Engineer: The target is a DUF1508 domain-containing protein from Bacteroidota: MILEFTDDEITPIHTKNMKREPTFEIARSRDKKYYWNLKASFGQVLLTSGIYSSKDNCIEGIVLSKESIKNSNFLPQQTTNGEYYIVQISIDCQFLSRSEFYSTKESMEIGLIAIKKCIPIADIFEIL

The starting nanobody, numbered sequentially along its chain, is: QVQLVESGGGLVQAGGSLRLSCAASGFISINSMSYWYRQAPGKEREWVAAINYDGDLIRYADSVKGRFTISRDNAKNTVYLQMNSLKPEDTAVYYCNVADAEGFLEGGEYWGQGTQVTVSA

Every structure and outcome here is a prediction, with no binding measurements behind it.

The first mutant has isoleucine in place of Met33 and glutamine in place of Ala101. How does it fare?

Analyst: Both original residues lie against the target's Phe95, and Met33 also meets its Cys93. The mutant is expected to be a far weaker binder and has no reliable pose. Branching or extra bulk may crowd this patch, though neither mutation can be blamed alone.

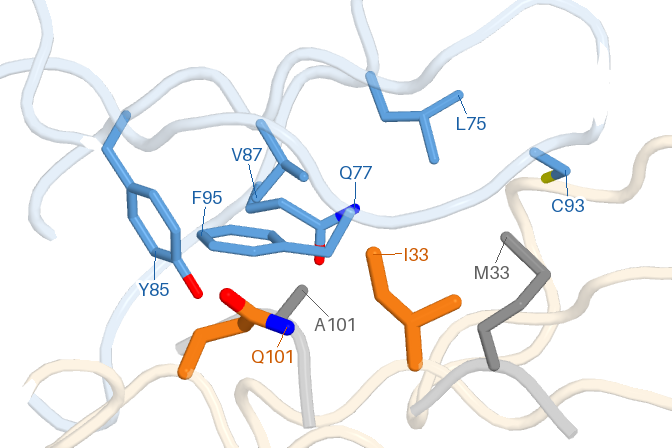
Isoleucine at 33 and glutamine at 101 near target Cys93 and Phe95, with old side chains gray, new ones orange and target residues blue. Only one of the repeated predictions is pictured each time, with dashes for its possible hydrogen bonds; the text counts only contacts that most of the models share.

Engineer: What about glutamine in place of Leu105?

Analyst: This CDR3 leucine rests on the target's Thr48, Ser49 and Arg98. A much weaker binder is expected, with no dependable placement. A polar amide probably substitutes poorly for its hydrophobic packing.

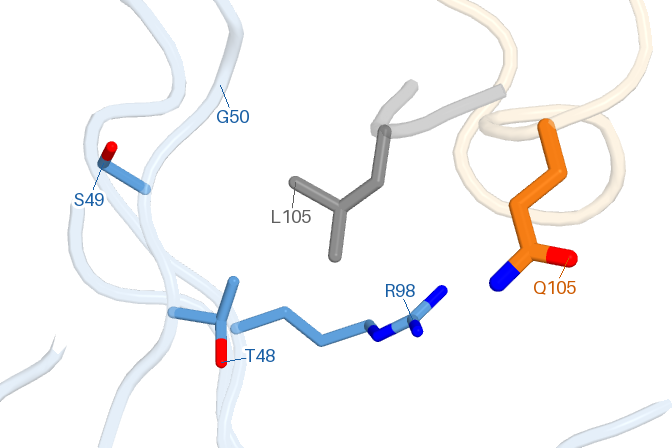
Glutamine at 105, overlaid on the earlier pose beside target Thr48, Ser49 and Arg98.

Engineer: And phenylalanine in place of Leu57, with valine in place of Arg59?

Analyst: These CDR2 residues touch the target's Leu75 and Cys93, respectively. This mutant is expected to be a far weaker binder, and its pose is uncertain. The ring may fit poorly, or valine may lack arginine's reach.

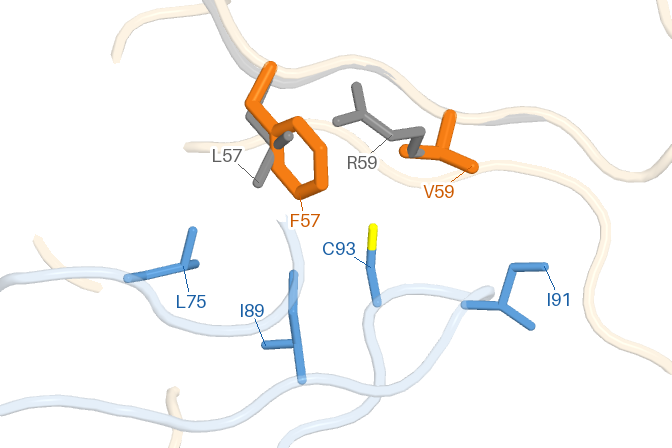
Phenylalanine at 57 and valine at 59, overlaid on the earlier pose near target Leu75 and Cys93.

Engineer: What comes of leucine in place of Glu102 and serine in place of Glu109?

Analyst: In CDR3, Glu102 lies against the target's Thr79 and Tyr85, with backbone hydrogen bonds to Tyr85 and Arg98. Glu109 has no lasting contact. A stronger binder is expected, so this becomes the current lead. Leu102 nestles against target Tyr85 and Phe101, while Ser109 stays unengaged, and binder Asn31 loses its hydrogen bond to the target's Gln78 backbone. Leucine plausibly suits these aromatic neighbours better than a carboxylate, but the two mutations' effects are not separated.

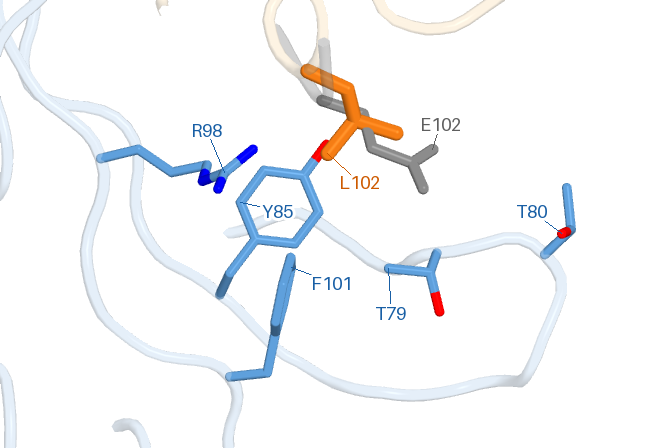
Leucine at 102 with target Thr79, Tyr85 and Phe101.

Engineer: Building on that, what about tryptophan in place of Ala50 and tyrosine in place of Leu105?

Analyst: Ala50, in CDR2, touches the target's Cys93, and Leu105 its Ser49 and Arg98. The mutant is expected to be a far weaker binder than the current lead. No trustworthy pose emerges, perhaps because one or both rings are too large.

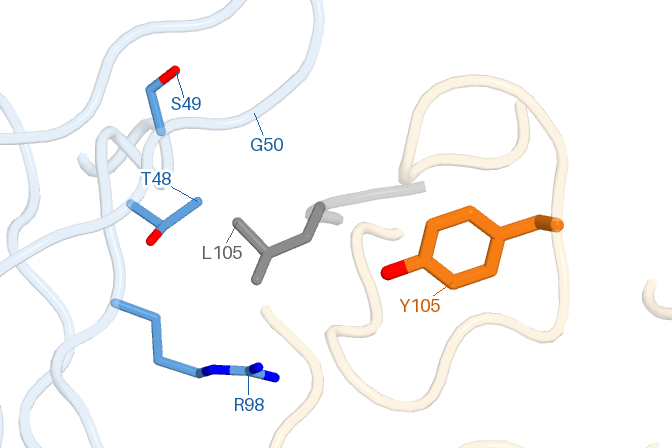
Tyrosine at 105, overlaid on the earlier pose near target Ser49 and Arg98.

Engineer: Suppose there is proline in place of Ala101 and arginine in place of Leu105?

Analyst: Ala101 meets the target's Phe95, and Leu105 its Ser49 and Arg98. The expectation is a much weaker binder, without a settled pose. Proline could distort the loop, and arginine could repel Arg98.

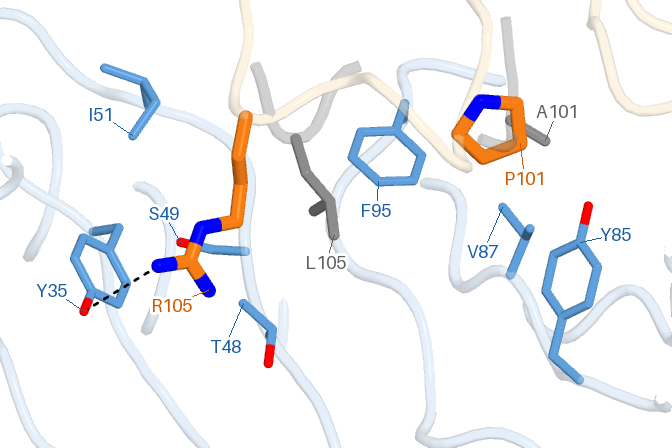
Proline at 101 and arginine at 105 with target Ser49, Tyr85 and Phe95.

Engineer: How about glutamate in place of Asp100 and threonine in place of Glu106?

Analyst: These CDR3 residues only graze the target, at Phe95 and Ile51 respectively. A far weaker binder is expected, with no reliable placement. Such light contacts do not explain the loss, though loop shape might.

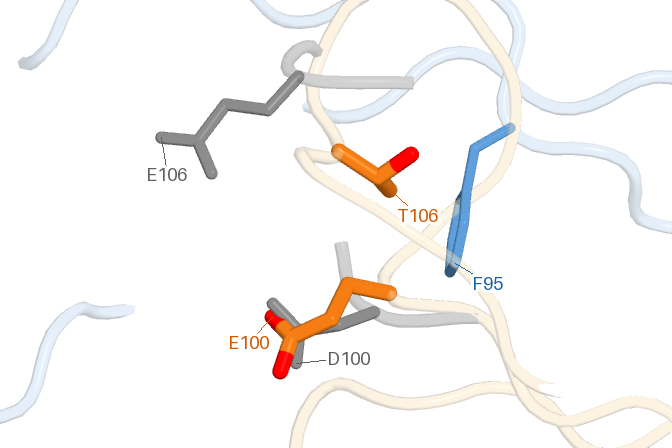
Glutamate at 100 and threonine at 106, overlaid on the earlier pose with target Phe95.

Engineer: And histidine in place of Ala50, with glutamine in place of Arg59?

Analyst: Both original residues touch the target's Cys93, and Arg59 hydrogen-bonds to its Ser72 backbone. This is expected to be a much weaker binder, and its pose is unresolved. Histidine, like tryptophan, may overfill position 50, but neither appears alone.

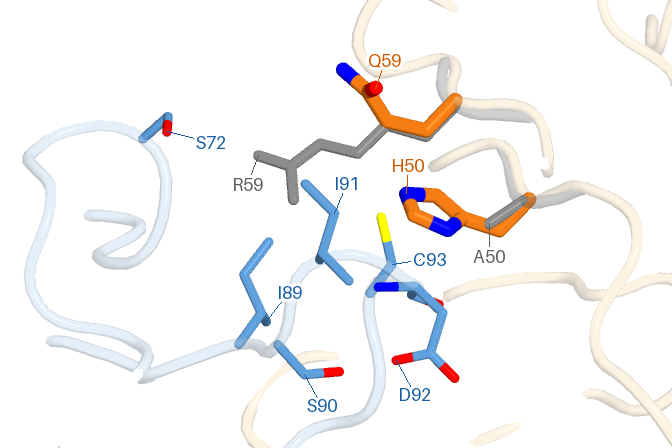
Histidine at 50 and glutamine at 59, overlaid on the earlier pose near target Ser72 and Cys93.

Engineer: What does threonine in place of Leu57 do?

Analyst: Leu57 leans on the target's Leu75. The mutant is expected to be a far weaker binder and cannot be placed with confidence. Threonine is shorter and more polar. Taken with the phenylalanine mutant, this suggests that both leucine's shape and its hydrophobicity matter.

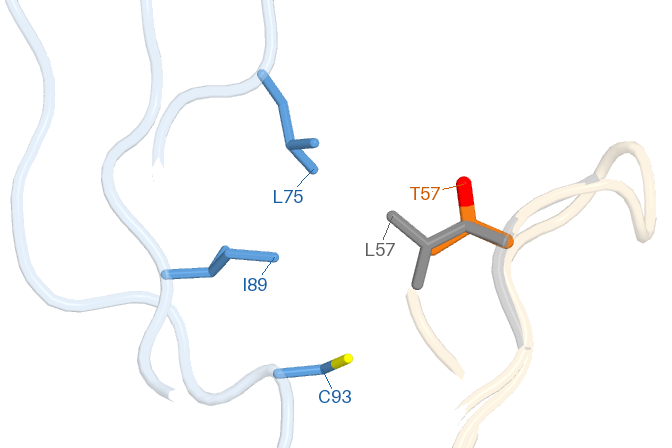
Threonine at 57, overlaid on the earlier pose beside target Leu75.

Engineer: And aspartate in place of Leu102?

Analyst: Leu102 sits against the target's Tyr85 and Phe101. A much weaker binder is expected, with no clear pose. A short, charged side chain probably gives up the packing against those rings.

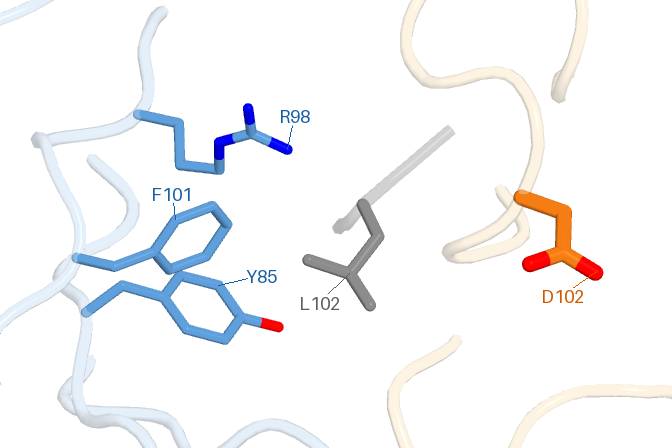
Aspartate at 102, overlaid on the earlier pose near target Tyr85 and Phe101.

Engineer: What about tyrosine in place of Leu102, beside the same two target rings?

Analyst: It too is expected to be a far weaker binder, and its placement is uncertain. The site seems to care about shape as well as polarity, and a long, rigid ring may not fit.

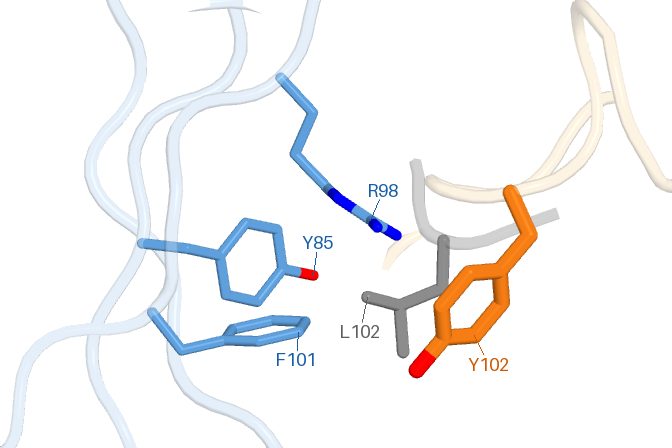
Tyrosine at 102, overlaid on the earlier pose near target Tyr85, Arg98 and Phe101.

Engineer: How does aspartate in place of Ala101 fare?

Analyst: The alanine touches the target's Phe95. A far weaker binder is expected, again without a dependable pose. Burying a charge there is probably costly. The glutamine and proline mutants also fit a preference for alanine, though each carries a second mutation.

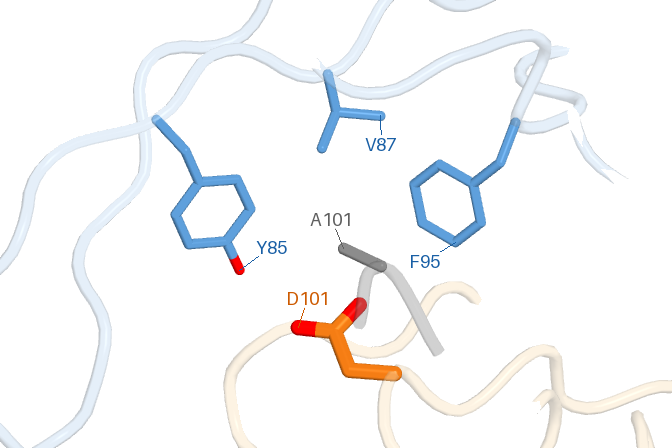
Aspartate at 101, overlaid on the earlier pose near target Tyr85, Val87 and Phe95.

Engineer: And threonine in place of Gly103?

Analyst: This CDR3 glycine has no persistent contact with the target. The mutant is expected to be a stronger binder and becomes the current lead. Threonine has no persistent contact either, so direct packing does not explain the gain. It may restrain a flexible loop.

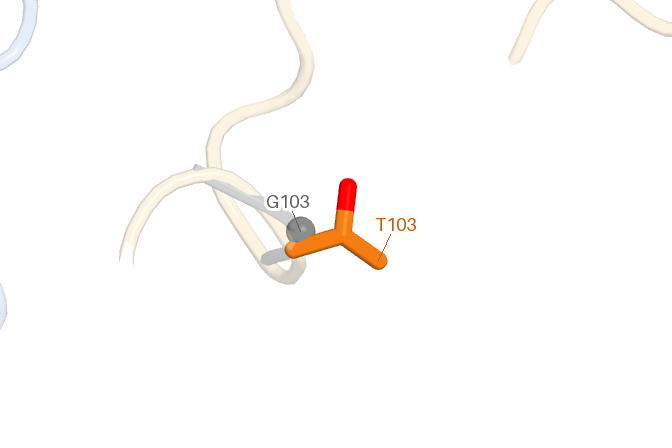
Threonine at 103, with no target residue near enough to draw.

Engineer: What about leucine in place of Asn52 and isoleucine in place of Gly108?

Analyst: Neither Asn52 in CDR2 nor Gly108 in CDR3 steadily touches the target. A stronger binder is expected, and both mutations join the current lead. Leu52 brushes the target's Leu75 and Gln77, while Ile108 stays unengaged. Binder Arg59 loses hydrogen bonds to the backbone of target Ser90 and Ile91. These contacts do not readily account for the gain, and neither mutation can take sole credit.

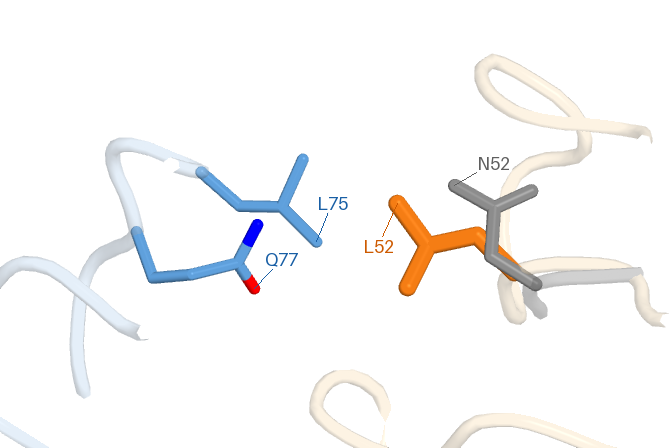
Leucine at 52 with target Leu75 and Gln77.

Engineer: Then isoleucine in place of Leu52, with tyrosine in place of Arg59?

Analyst: Leu52 has those light contacts, while Arg59 meets the target's Cys93 and hydrogen-bonds to its Ser72 backbone. This mutant is expected to be a weaker binder than the current lead. Ile52 grazes only Gln77. Tyr59 keeps the Cys93 contact, which binder Trp47 now shares, but lacks the Ser72 bond. That loss may contribute, as may the change at 52.

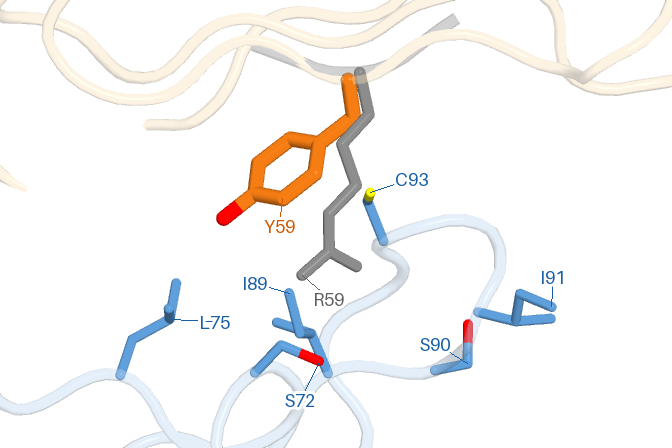
Tyrosine at 59 with target Ser72 and Cys93.

Engineer: And tyrosine in place of Phe104?

Analyst: This CDR3 ring lies among the target's Gly50, Val87, Phe95, Leu96, Ser97 and Arg98. A weaker binder is expected, so phenylalanine stays. Tyr104 gains a hydrogen bond to the Leu96 backbone but packs only against Phe95 and Leu96. Binder Leu57, Ala101 and Leu102 also lose contact with target Leu75, Tyr85 and Thr79, respectively. Accommodating the hydroxyl probably shifts the ring and loosens the wider interface.

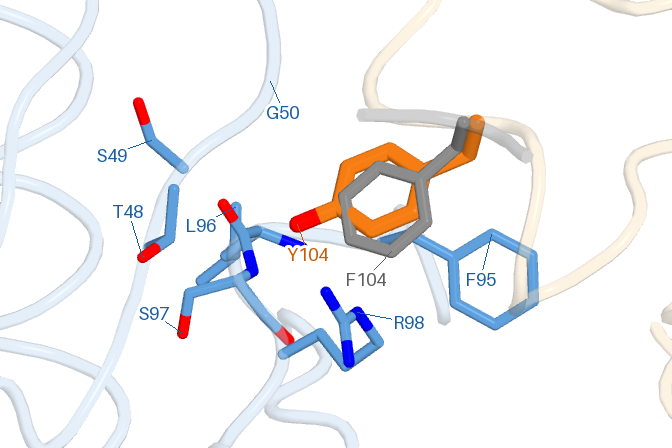
Tyrosine at 104 with target Gly50, Phe95, Leu96 and Arg98.

Engineer: Which design comes out best overall?

Analyst: The one carrying Leu52, Leu102, Thr103, Ile108 and Ser109. It is expected to be a far stronger binder than the starting nanobody, and its interface is predicted with confidence. Its sequence is: QVQLVESGGGLVQAGGSLRLSCAASGFISINSMSYWYRQAPGKEREWVAAILYDGDLIRYADSVKGRFTISRDNAKNTVYLQMNSLKPEDTAVYYCNVADALTFLEGISYWGQGTQVTVSA

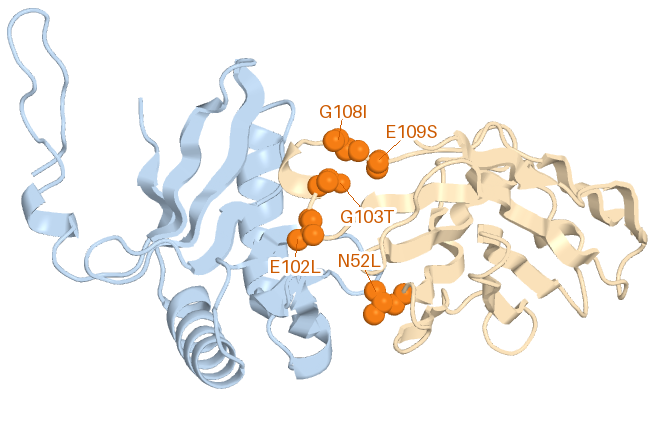
The final complex, with the target pale blue, the binder pale orange and side chains that differ from the start as orange spheres.

Engineer: What does this target want from a binder?

Analyst: The predictions favor closely fitted hydrophobic side chains in CDR3. That means a small alanine at 101 against target Phe95, leucine at 102 against Tyr85 and Phe101, phenylalanine at 104 along Phe95 to Arg98, and leucine at 105 over Thr48, Ser49 and Arg98.

In CDR2, they favor keeping Leu57 on target Leu75 and, less certainly, a small Ala50 on Cys93 and a long Arg59 reaching the Ser72 backbone. Binder Met33 adds packing against target Phe95. Binder Asn31, Tyr35 and Tyr37 supply hydrogen bonds, though no mutant probes them.

The predictions disfavor charge, added polarity or extra bulk at the snug hydrophobic sites, even when a hydrogen bond is gained, and lightly touching residues are not necessarily free to change. The favored mutants preserve the hydrophobic contacts, bring leucine to the aromatic patch beside position 102, and otherwise alter loop positions with no steady target contact.